The target is an NTF2 fold domain-containing protein from Enterobacteriaceae, and the sequence used here may be a single domain of it.

Target sequence: MDFLVNSREMALELSYVYVKYIYGKEKAEFQKPYSITDDNAYWKIEGKKPETLGGNFTILIAKKDGQVLNVIHTK

The binder is an antibody Fv with a heavy chain (HC) and a light chain (LC), each numbered sequentially.

Starting design: VH: QVQLVQSGAEVKETGESLNISCKVSGNSFTDYFISWVRQMPGNGLEWMGRIYPENSLTNYRPSFQGHVTISADKSTSTAYLQWRSLKASDTAMYYCARSDKYDKEIGESYISFAIWGQGTMVTVSS VL: EIVMTQSPLTLPVTPGAPASISCRSSQSLLLNDEDNFLDWYLQKPGQSPQLLIYLASIRASGVPDRFSGSGSGTDFTLKISRVEAEDVGVYYCMQSLVGYDFGQGTRLEIK

Co-folded model of the target and the binder:
């Protein structure tokens, strides 16, 4: 099966773009470095939890075509 | 108060094109996802896809990708579901529903479908 | 896609009696050991669906407290402590973690 988003590096770059335009550039930058998990058919990317109050994003990106399967920000 | 008002019922023939609409009243169109949900006669609910109108980011259930197009017009606060060529199996009730990008930090915004349109019945005859 | 399986598919209930509906998912809906992305909806006859419960257990605004949700991971339950005539309709669970998938529905009927 051919996947468009077939590397961790591509998934991480794509996640930054999505988070920036959904939650804003400040959150996208502030929560670096991102962590990434390979969940078979999709990548799970998480922002770094801040040391202070606040939460982080989680974004699920389909490997096949790069679609945003979910985007969530918790505290 | 936010409302989703859908276009009226449609009676069409196979092979015809169709564009149905979902107009969001109020001041919150671009910051929310709009989904389309199909309900075939006598059957359950099926999510078709969604759009984030601010940037036109779209997601489709794989079975609908290539068969329908979801779009939005920010100037009219309206989302659309479009077919280039209708099939008899497209006969169904179609709902639009609004959800938020989930951000528990900022408040009670949730990705659940809290607000639904009234539905648009589409009947396709051969 | 996540398969959502409801039981029972038809639930006849005497007015005033409790009701319970099960929903099982083919994958865990628990994200980061925090929240379960499972909703419950009611579609009354001739109406649009309405949200009852989100995040597995939180009642939506305006939903009577006789409705409650519970469960985690792959097993979830909707309970109605005392069924009223207005509760008639089809109940759907829906996962909201990876796209959206509805269960096949449970038709609640007054007998």
């Amino acid at each position: 099966m051919d996947f468009l988003v077939n590397s961790r590096e591509m998934a991480l770059e794509l996640s930054y773009v999505y988070v920036k335009y959904i939650y804003g550039k400040e959150k996208a930058e502030f929560q670096k470095p991102y962590s990434i998990t390979d969940d078979n058919a999709y990548w799970k990317i998480e922002g770094k939890k801040p040391e202070t109050l606040g939460g982080n994003f989680t974004i699920l990106i389909a490997k096949k075509d790069g679609q945003v399967l979910n985007v969530i920000h918790t505290k | 108060q936010v409302q989703l008002v859908q276009s009226g019922a449609e009676v069409k023939e196979t092979g015809e094109s169709l564009n149905i609409s979902c107009k969001v009243s109020g001041n919150s169109f671009t910051d929310y996802f709009i989904s389309w949900v199909r309900q075939m006669p006598g059957n359950g609910l099926e999510w078709m896809g969604r759009i984030y109108p601010e940037n036109s980011l779209t997601n489709y259930r794989p079975s609908f990708q290539g068969h329908v197009t979801i779009s939005a017009d920010k100037s009219t606060s309206t989302a659309y579901l479009q077919w280039r060529s209708l099939k008899a199996s497209d006969t169904a009730m179609y709902y639009c529903a609004r959800s938020d990008k989930y951000d528990k930090e900022i408040g009670e915004s949730y990705i659940s479908f809290a607000i639904w349109g009234q539905g648009t019945m589409v009947t396709v005859s051969s | 896609e996540i398969v959502m399986t409801q039981s029972p598919l038809t639930l006849p209930v005497t007015p005033g009696a409790p009701a319970s509906i099960s929903c099982r998912s083919s994958q865990s809906l628990l994200l980061n050991d925090e929240d379960n992305f499972l909703d419950w909806y009611l579609q009354k006859p001739g109406q649009s669906p309405q949200l009852l419960i989100y995040l597995a257990s939180i009642r939506a605004s305006g939903v009577p407290d006789r409705f409650s949700g519970s469960g985690s991971g792959t097993d979830f339950t909707l309970k109605i402590s005392r069924v009223e005539a207005e509760d008639v309709g089809v109940y759907y669970c829906m996962q909201s973690l990876v796209g959206y998938d509805f269960g096949q529905g449970t038709r609640l009927e007054i007998k």

The site spans helical residues, including Tyr18, Tyr21, Ile22 and Tyr23, the stretch from Gln67 to Lys75, and a neighboring patch that includes Lys44, Glu46, Lys49, Thr58 and Leu60. Binder residues always carry HC or LC; all others belong to the target. Every structure and outcome below is computed, and none has been confirmed by experiment.

## Design 1: HC 50 and 57

The first design is HC p.Arg50Glu + p.Leu57Tyr. HC Arg50 hydrogen-bonds to the Val68 backbone, and HC Leu57 rests against Tyr18 and Val68. After these swaps, predicted affinity is about the same, so the starting design remains the running best.

The glutamate finds no lasting contact, while the tyrosine lies against Tyr21, Ile22 and Val68. The pose shifts, and HC Lys101 and HC Tyr102 lose their hold on Tyr23. New packing may roughly offset the losses.

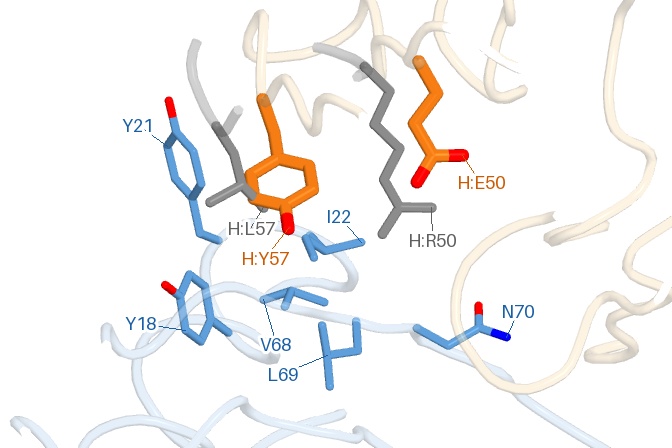
HC p.Arg50Glu + p.Leu57Tyr near Tyr18, Tyr21, Ile22 and Val68, with old side chains gray, new ones orange and target residues blue. Here and below, any dashes link polar atoms that lie close in one sampled model; some don't hold up in repeat predictions, and the text doesn't count them.

## Design 2: HC 50 and 102

HC p.Arg50Pro + p.Tyr102His replaces the same arginine and a CDR-H3 tyrosine that packs against Ile72 and Thr74 and bonds through its backbone to Tyr23 and His73. Modelled binding drops, and the pair is discarded.

No reliable pose emerges, so contacts cannot explain the result. Proline can distort a strand and histidine offers less hydrophobic surface, but either explanation is conjecture.

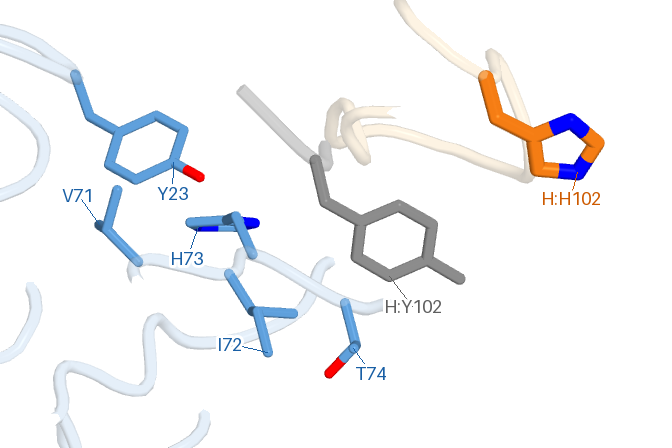
HC p.Tyr102His laid onto the earlier pose, near Tyr23, Ile72, His73 and Thr74.

## Design 3: HC 55 and LC 34

In HC p.Asn55Phe + LC p.Glu34Gln, the asparagine only grazes Tyr21, whereas the glutamate forms a salt bridge with Lys49. The predicted verdict is favorable, and this becomes the running best.

HC Phe55 settles against Tyr18, Tyr21 and Ile22, a hydrophobic patch suited to an aromatic ring. LC Gln34 gives up the salt bridge and merely brushes Thr74. The new packing probably outweighs that loss, although neither swap is tested alone.

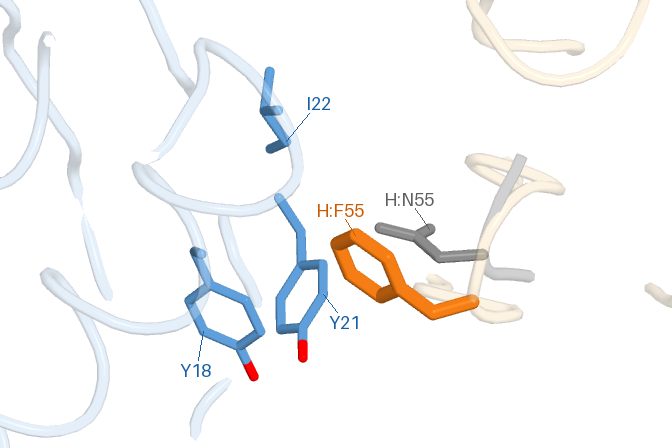
HC p.Asn55Phe beside Tyr18, Tyr21 and Ile22.

## Design 4: HC 57 and LC 99

Next comes HC p.Leu57Met + LC p.Gly99Leu. The leucine being replaced touches Tyr18 and Val68, and the glycine makes a backbone-to-backbone hydrogen bond with Leu69. This pair greatly strengthens the predicted interaction, and both swaps are carried forward.

HC Met57 keeps the same partners. LC Leu99 preserves the backbone bond and adds side-chain packing against Leu69. Covering that nonpolar residue is a plausible source of the gain, though the flexible methionine may contribute.

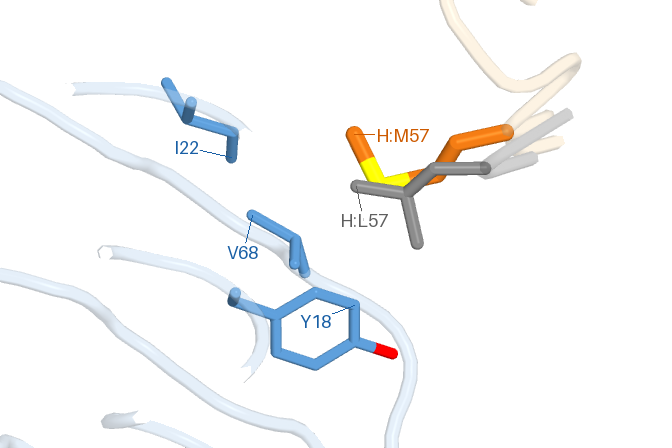
HC p.Leu57Met with Tyr18, Ile22 and Val68.

## Design 5: LC 32 and 99

LC p.Asn32Gln + p.Leu99Gly lengthens an amide that hydrogen-bonds to Lys44, Glu46 and Thr58, and removes the side chain lying on Leu69. The swaps leave a much weaker predicted binder and are dropped.

LC Gln32 reaches Glu46 and Thr58 but misses Lys44, and LC Gly99 retains only the backbone bond. HC Tyr60 and HC Gln65 gain bonds to Gln67, apparently too little to compensate. Both a poorer amide fit and lost packing may matter.

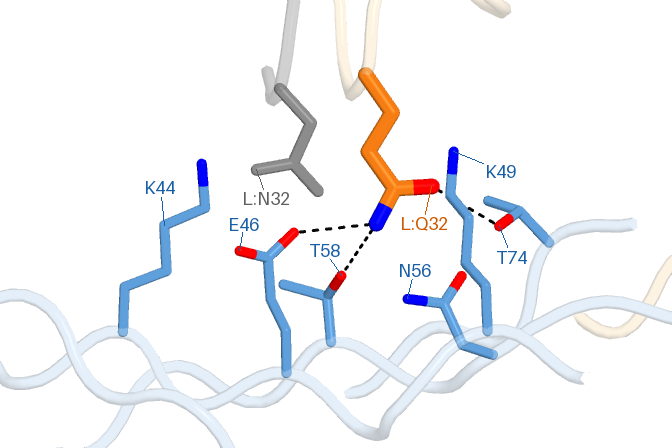
LC p.Asn32Gln near Lys44, Glu46 and Thr58.

## Design 6: HC 58 and LC 34

HC p.Thr58Arg + LC p.Gln34Glu changes residues that only skim Gln67 and Thr74, respectively. Predicted affinity improves on the running best, and this design takes its place.

HC Arg58 is still barely in contact, but LC Glu34 restores the salt bridge to Lys49. Charge pairing is the likelier explanation, which suggests that design 3 advanced despite losing it.

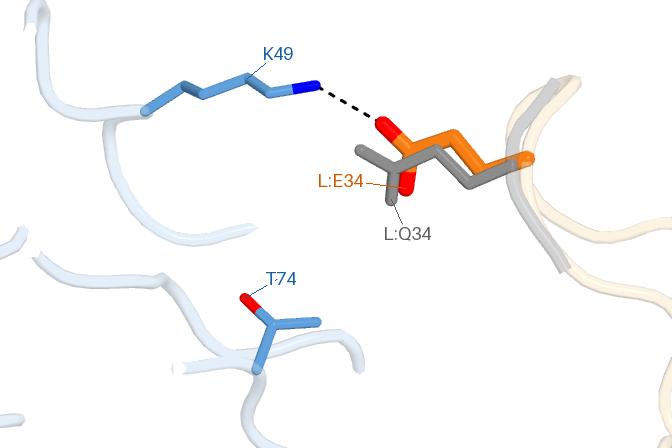
LC p.Gln34Glu near Lys49 and Thr74.

## Design 7: HC 33 and LC 97

HC p.Phe33Glu + LC p.Leu97Glu puts acids in place of a ring on Val71 and a leucine that packs against Leu60 and bonds through its backbone to Asn70. After these swaps, predicted affinity is lower, and neither is kept.

HC Glu33 has no stable partner, and LC Glu97 keeps only the backbone bond. The bond from LC Ser96 to Asn70 also disappears. Carboxylates are probably poor covers for these nonpolar target residues.

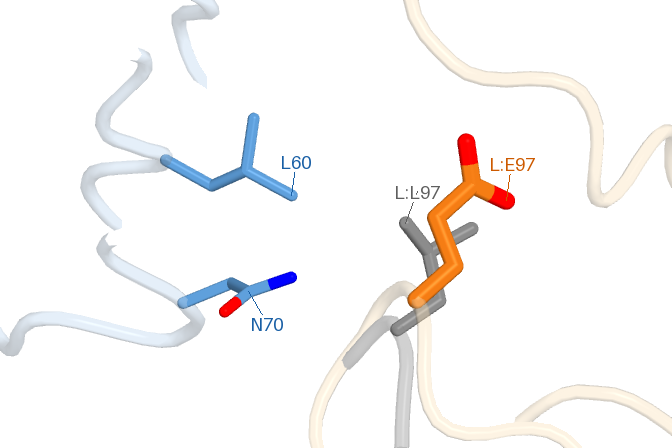
LC p.Leu97Glu beside Leu60 and Asn70.

## Design 8: HC 55 and 108

In HC p.Phe55Asp + p.Glu108Tyr, the phenylalanine rests on Tyr21 in the current model, while the glutamate has no consistent contact. Modelled binding falls sharply, so the running best stands.

HC Tyr108 gains packing against Tyr23, but HC Asp55 disengages. A small charged group likely cannot replace a ring on the hydrophobic helix surface, and the new tyrosine does not rescue the pair.

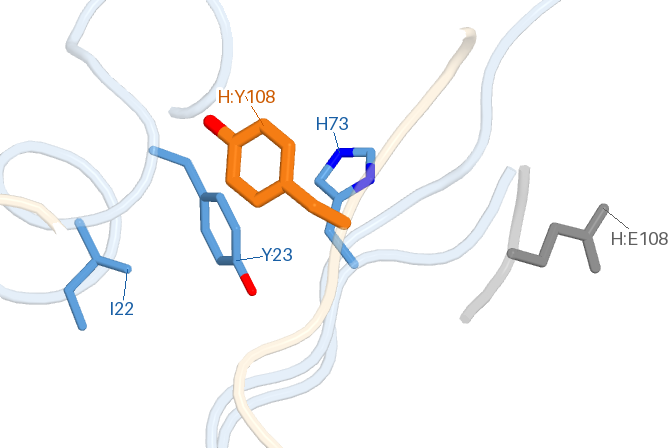
HC p.Glu108Tyr near Ile22, Tyr23 and His73, with the old binder laid onto the new pose.

## Design 9: HC 110 and LC 31

HC p.Tyr110Met + LC p.Leu31Phe alters residues packed against Ile72 and Thr58, respectively. The computed verdict is strongly unfavorable, and the design is set aside.

HC Met110 makes no steady contact, while LC Phe31 covers both Thr58 and Ile72. HC Lys101 gains helix contacts, but LC Asn32, LC Leu97 and LC Val98 lose Thr58, Leu60 and Tyr42, respectively. The bulkier ring may unseat its light-chain neighbors.

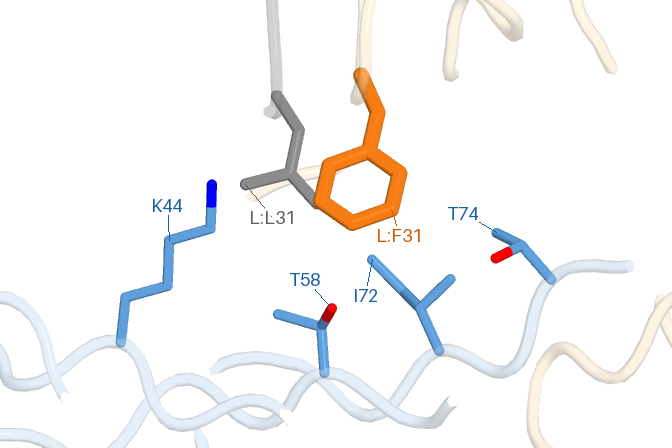
LC p.Leu31Phe near Lys44, Thr58 and Ile72.

## Design 10: HC 110 and LC 37

Both residues replaced in HC p.Tyr110Trp + LC p.Phe37Leu lie against Ile72. Together the swaps strengthen the predicted interaction, giving a new running best.

The contacts do not explain this: HC Trp110 has no persistent target partner, and LC Leu37 only brushes Asn70 and Ile72. The pair may help the loops fit together. It also suggests that losing the HC Tyr110 contact is not enough to explain design 9.

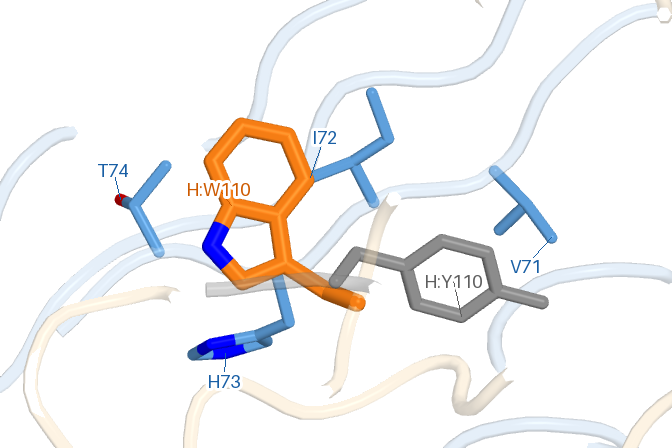
HC p.Tyr110Trp near Val71, Ile72, His73 and Thr74.

## Design 11: HC 55 and 102

HC p.Phe55Asp + p.Tyr102Phe changes a ring now on Tyr21 and Ile22 and another now on Tyr23 and His73. The result is a far weaker predicted binder, which is not retained.

HC Asp55 again makes no lasting contact, and HC Phe102 lies on Ile72 instead. LC Asn32 loses Lys44 and Glu46, and the Lys49 salt bridge breaks. The aspartate is a suspect because it is shared with design 8, but the missing hydroxyl could also matter.

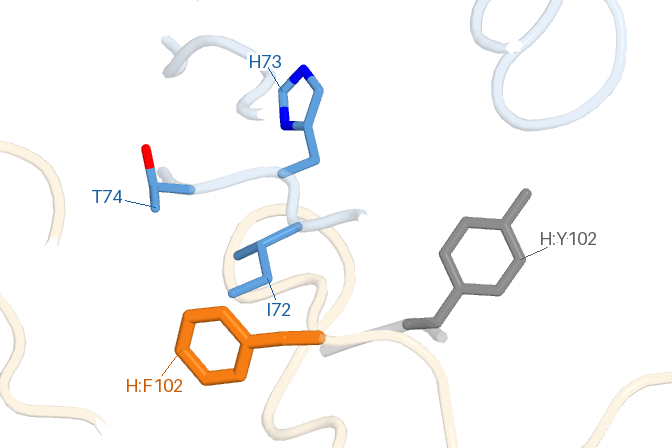
HC p.Tyr102Phe near Ile72, His73 and Thr74, with the old binder laid onto the new pose.

## Design 12: HC 33 and LC 97

HC p.Phe33Leu + LC p.Leu97Ser shrinks the side chains covering Val71 and Leu60. Predicted affinity declines steeply from the running best, which stays in place.

HC Leu33 loses steady contact, and LC Ser97 holds only the backbone bond to Asn70. LC Asn32 also releases Lys44 and Glu46. With no charge introduced this time, lost hydrophobic packing is the explanation that best fits both this design and design 7.

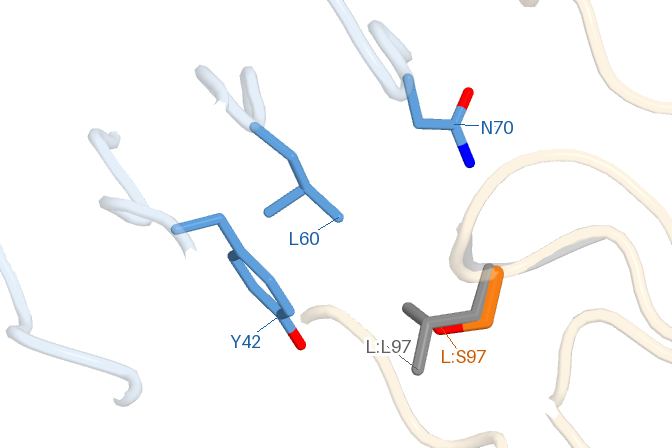
LC p.Leu97Ser near Tyr42, Leu60 and Asn70.

## Design 13: HC 103 and LC 99

In HC p.Asp103Glu + LC p.Leu99Pro, the aspartate pairs its backbone with His73 and packs against Thr74, while the leucine both bonds to and covers Leu69. After these swaps, predicted affinity is much lower, and both are rejected.

The model yields no trustworthy pose. Proline lacks the amide hydrogen often needed for backbone pairing and may disrupt the link to Leu69, but the glutamate cannot be excluded.

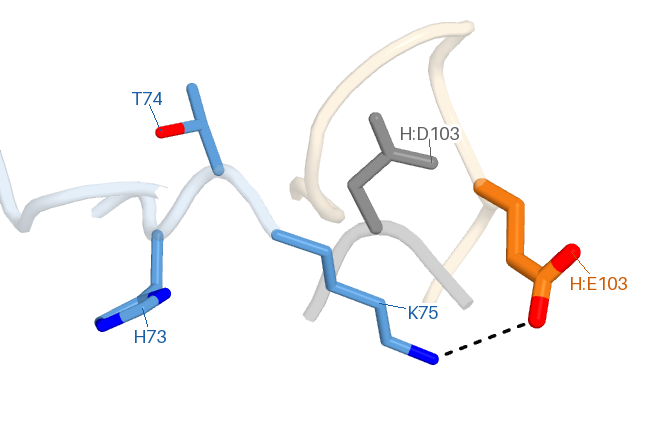
HC p.Asp103Glu with His73, Thr74 and Lys75.

## Design 14: HC 103 and LC 99

HC p.Asp103Ser + LC p.Leu99Gly puts smaller residues at the same positions, which engage His73, Thr74 and Leu69. Modelled binding drops a long way, leaving the running best unchanged.

HC Ser103 only grazes Lys75. LC Gly99 keeps its backbone bond without the packing, and the extra Gln67 bonds of design 5 return. Every replacement of LC Leu99 accompanies a large predicted loss, suggesting that its side chain matters, though a second swap is always present.

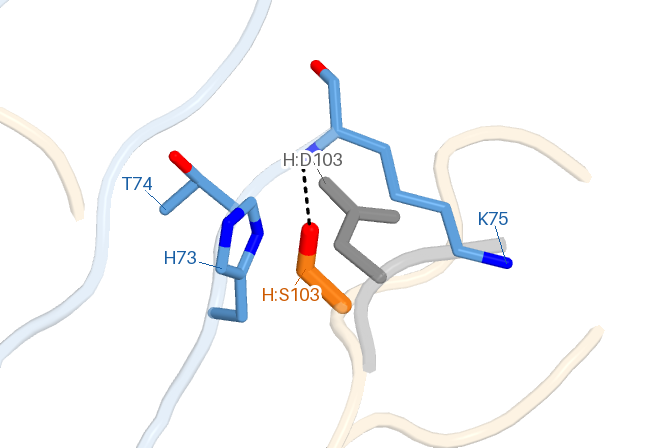
HC p.Asp103Ser with His73, Thr74 and Lys75.

## Design 15: HC 50 and LC 37

HC p.Arg50Trp + LC p.Leu37Ser replaces the arginine bonded to the Val68 backbone and a leucine lightly touching Asn70 and Ile72. The predicted verdict is very unfavorable, and the pair goes no further.

HC Trp50 packs against Val68 without the bond, and LC Ser37 only skims Asn70. HC Asn59 loses its Val68 bond, and LC Asn32 loses Lys44 and Glu46. Since design 1 tolerates losing the arginine, tryptophan's bulk or a gap left by serine seems the likelier cause.

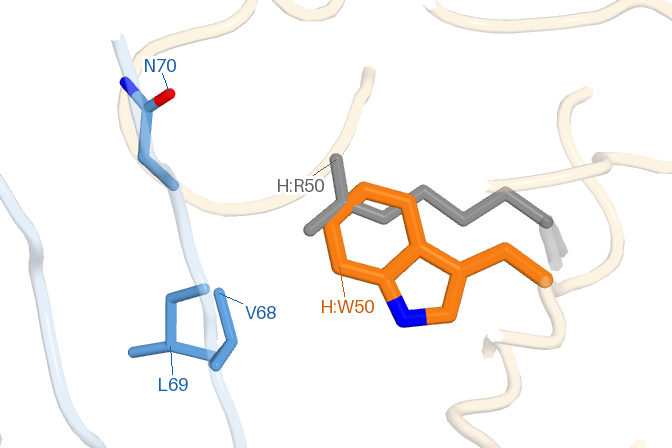
HC p.Arg50Trp beside Val68, Leu69 and Asn70.

## Design 16: HC 59 and LC 96

In HC p.Asn59Gly + LC p.Ser96Arg, the asparagine hydrogen-bonds to Gln67 and the Val68 backbone, and the serine's backbone bonds to Asn70. The pair weakens the predicted interaction and is not adopted.

HC Gly59 scarcely reaches Gln67, while LC Arg96 keeps the backbone bond and adds nothing new. Losing the amide's hydrogen bonds is the simplest explanation.

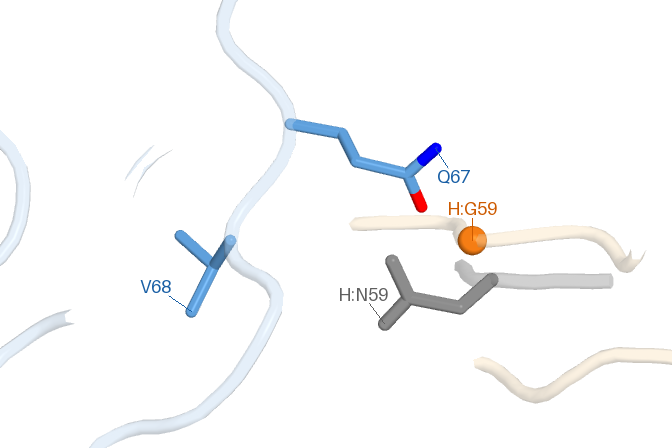
HC p.Asn59Gly beside Gln67 and Val68.

## What the target wants

The best overall is design 10, predicted to bind far better than the start and with a confidently modelled interface. It carries HC p.Asn55Phe + p.Leu57Met + p.Thr58Arg + p.Tyr110Trp and LC p.Phe37Leu + p.Gly99Leu, with LC Glu34 restored.

Final design: VH: QVQLVQSGAEVKETGESLNISCKVSGNSFTDYFISWVRQMPGNGLEWMGRIYPEFSMRNYRPSFQGHVTISADKSTSTAYLQWRSLKASDTAMYYCARSDKYDKEIGESWISFAIWGQGTMVTVSS VL: EIVMTQSPLTLPVTPGAPASISCRSSQSLLLNDEDNLLDWYLQKPGQSPQLLIYLASIRASGVPDRFSGSGSGTDFTLKISRVEAEDVGVYYCMQSLVLYDFGQGTRLEIK

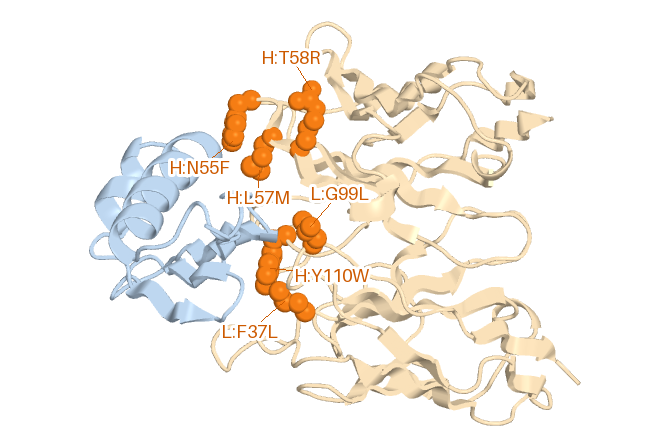
The final complex, with the target pale blue, the binder pale orange and side chains that differ from the start as orange spheres.

The predictions favor a binder that follows the Gln67 to Thr74 stretch with hydrogen bonds while covering the hydrophobic surface around it. LC Leu99 pairs with the Leu69 backbone, HC Lys101 and HC Asp103 pair with that of His73, and LC Ser96 and LC Leu97 bond to Asn70. The favored nonpolar cover is an aromatic ring at HC 55 for Tyr21 and Ile22, methionine at HC 57 for Tyr18 and Val68, phenylalanine at HC 33 for Val71, and leucines at LC 97 and LC 99 for Leu60 and Leu69. HC Tyr102 covers Tyr23 and His73.

At the polar edges, the models favor short amides at LC 32 and HC 59 and an acid at LC 34 facing Lys49. HC Trp110 with LC Leu37 is also favored, for reasons the contacts leave unclear.

The predictions argue against small or charged replacements for the hydrophobic anchors, proline at HC 50 or LC 99, and bulky rings at HC 50 or LC 31. Because the swaps come in pairs, each single-position preference remains an inference.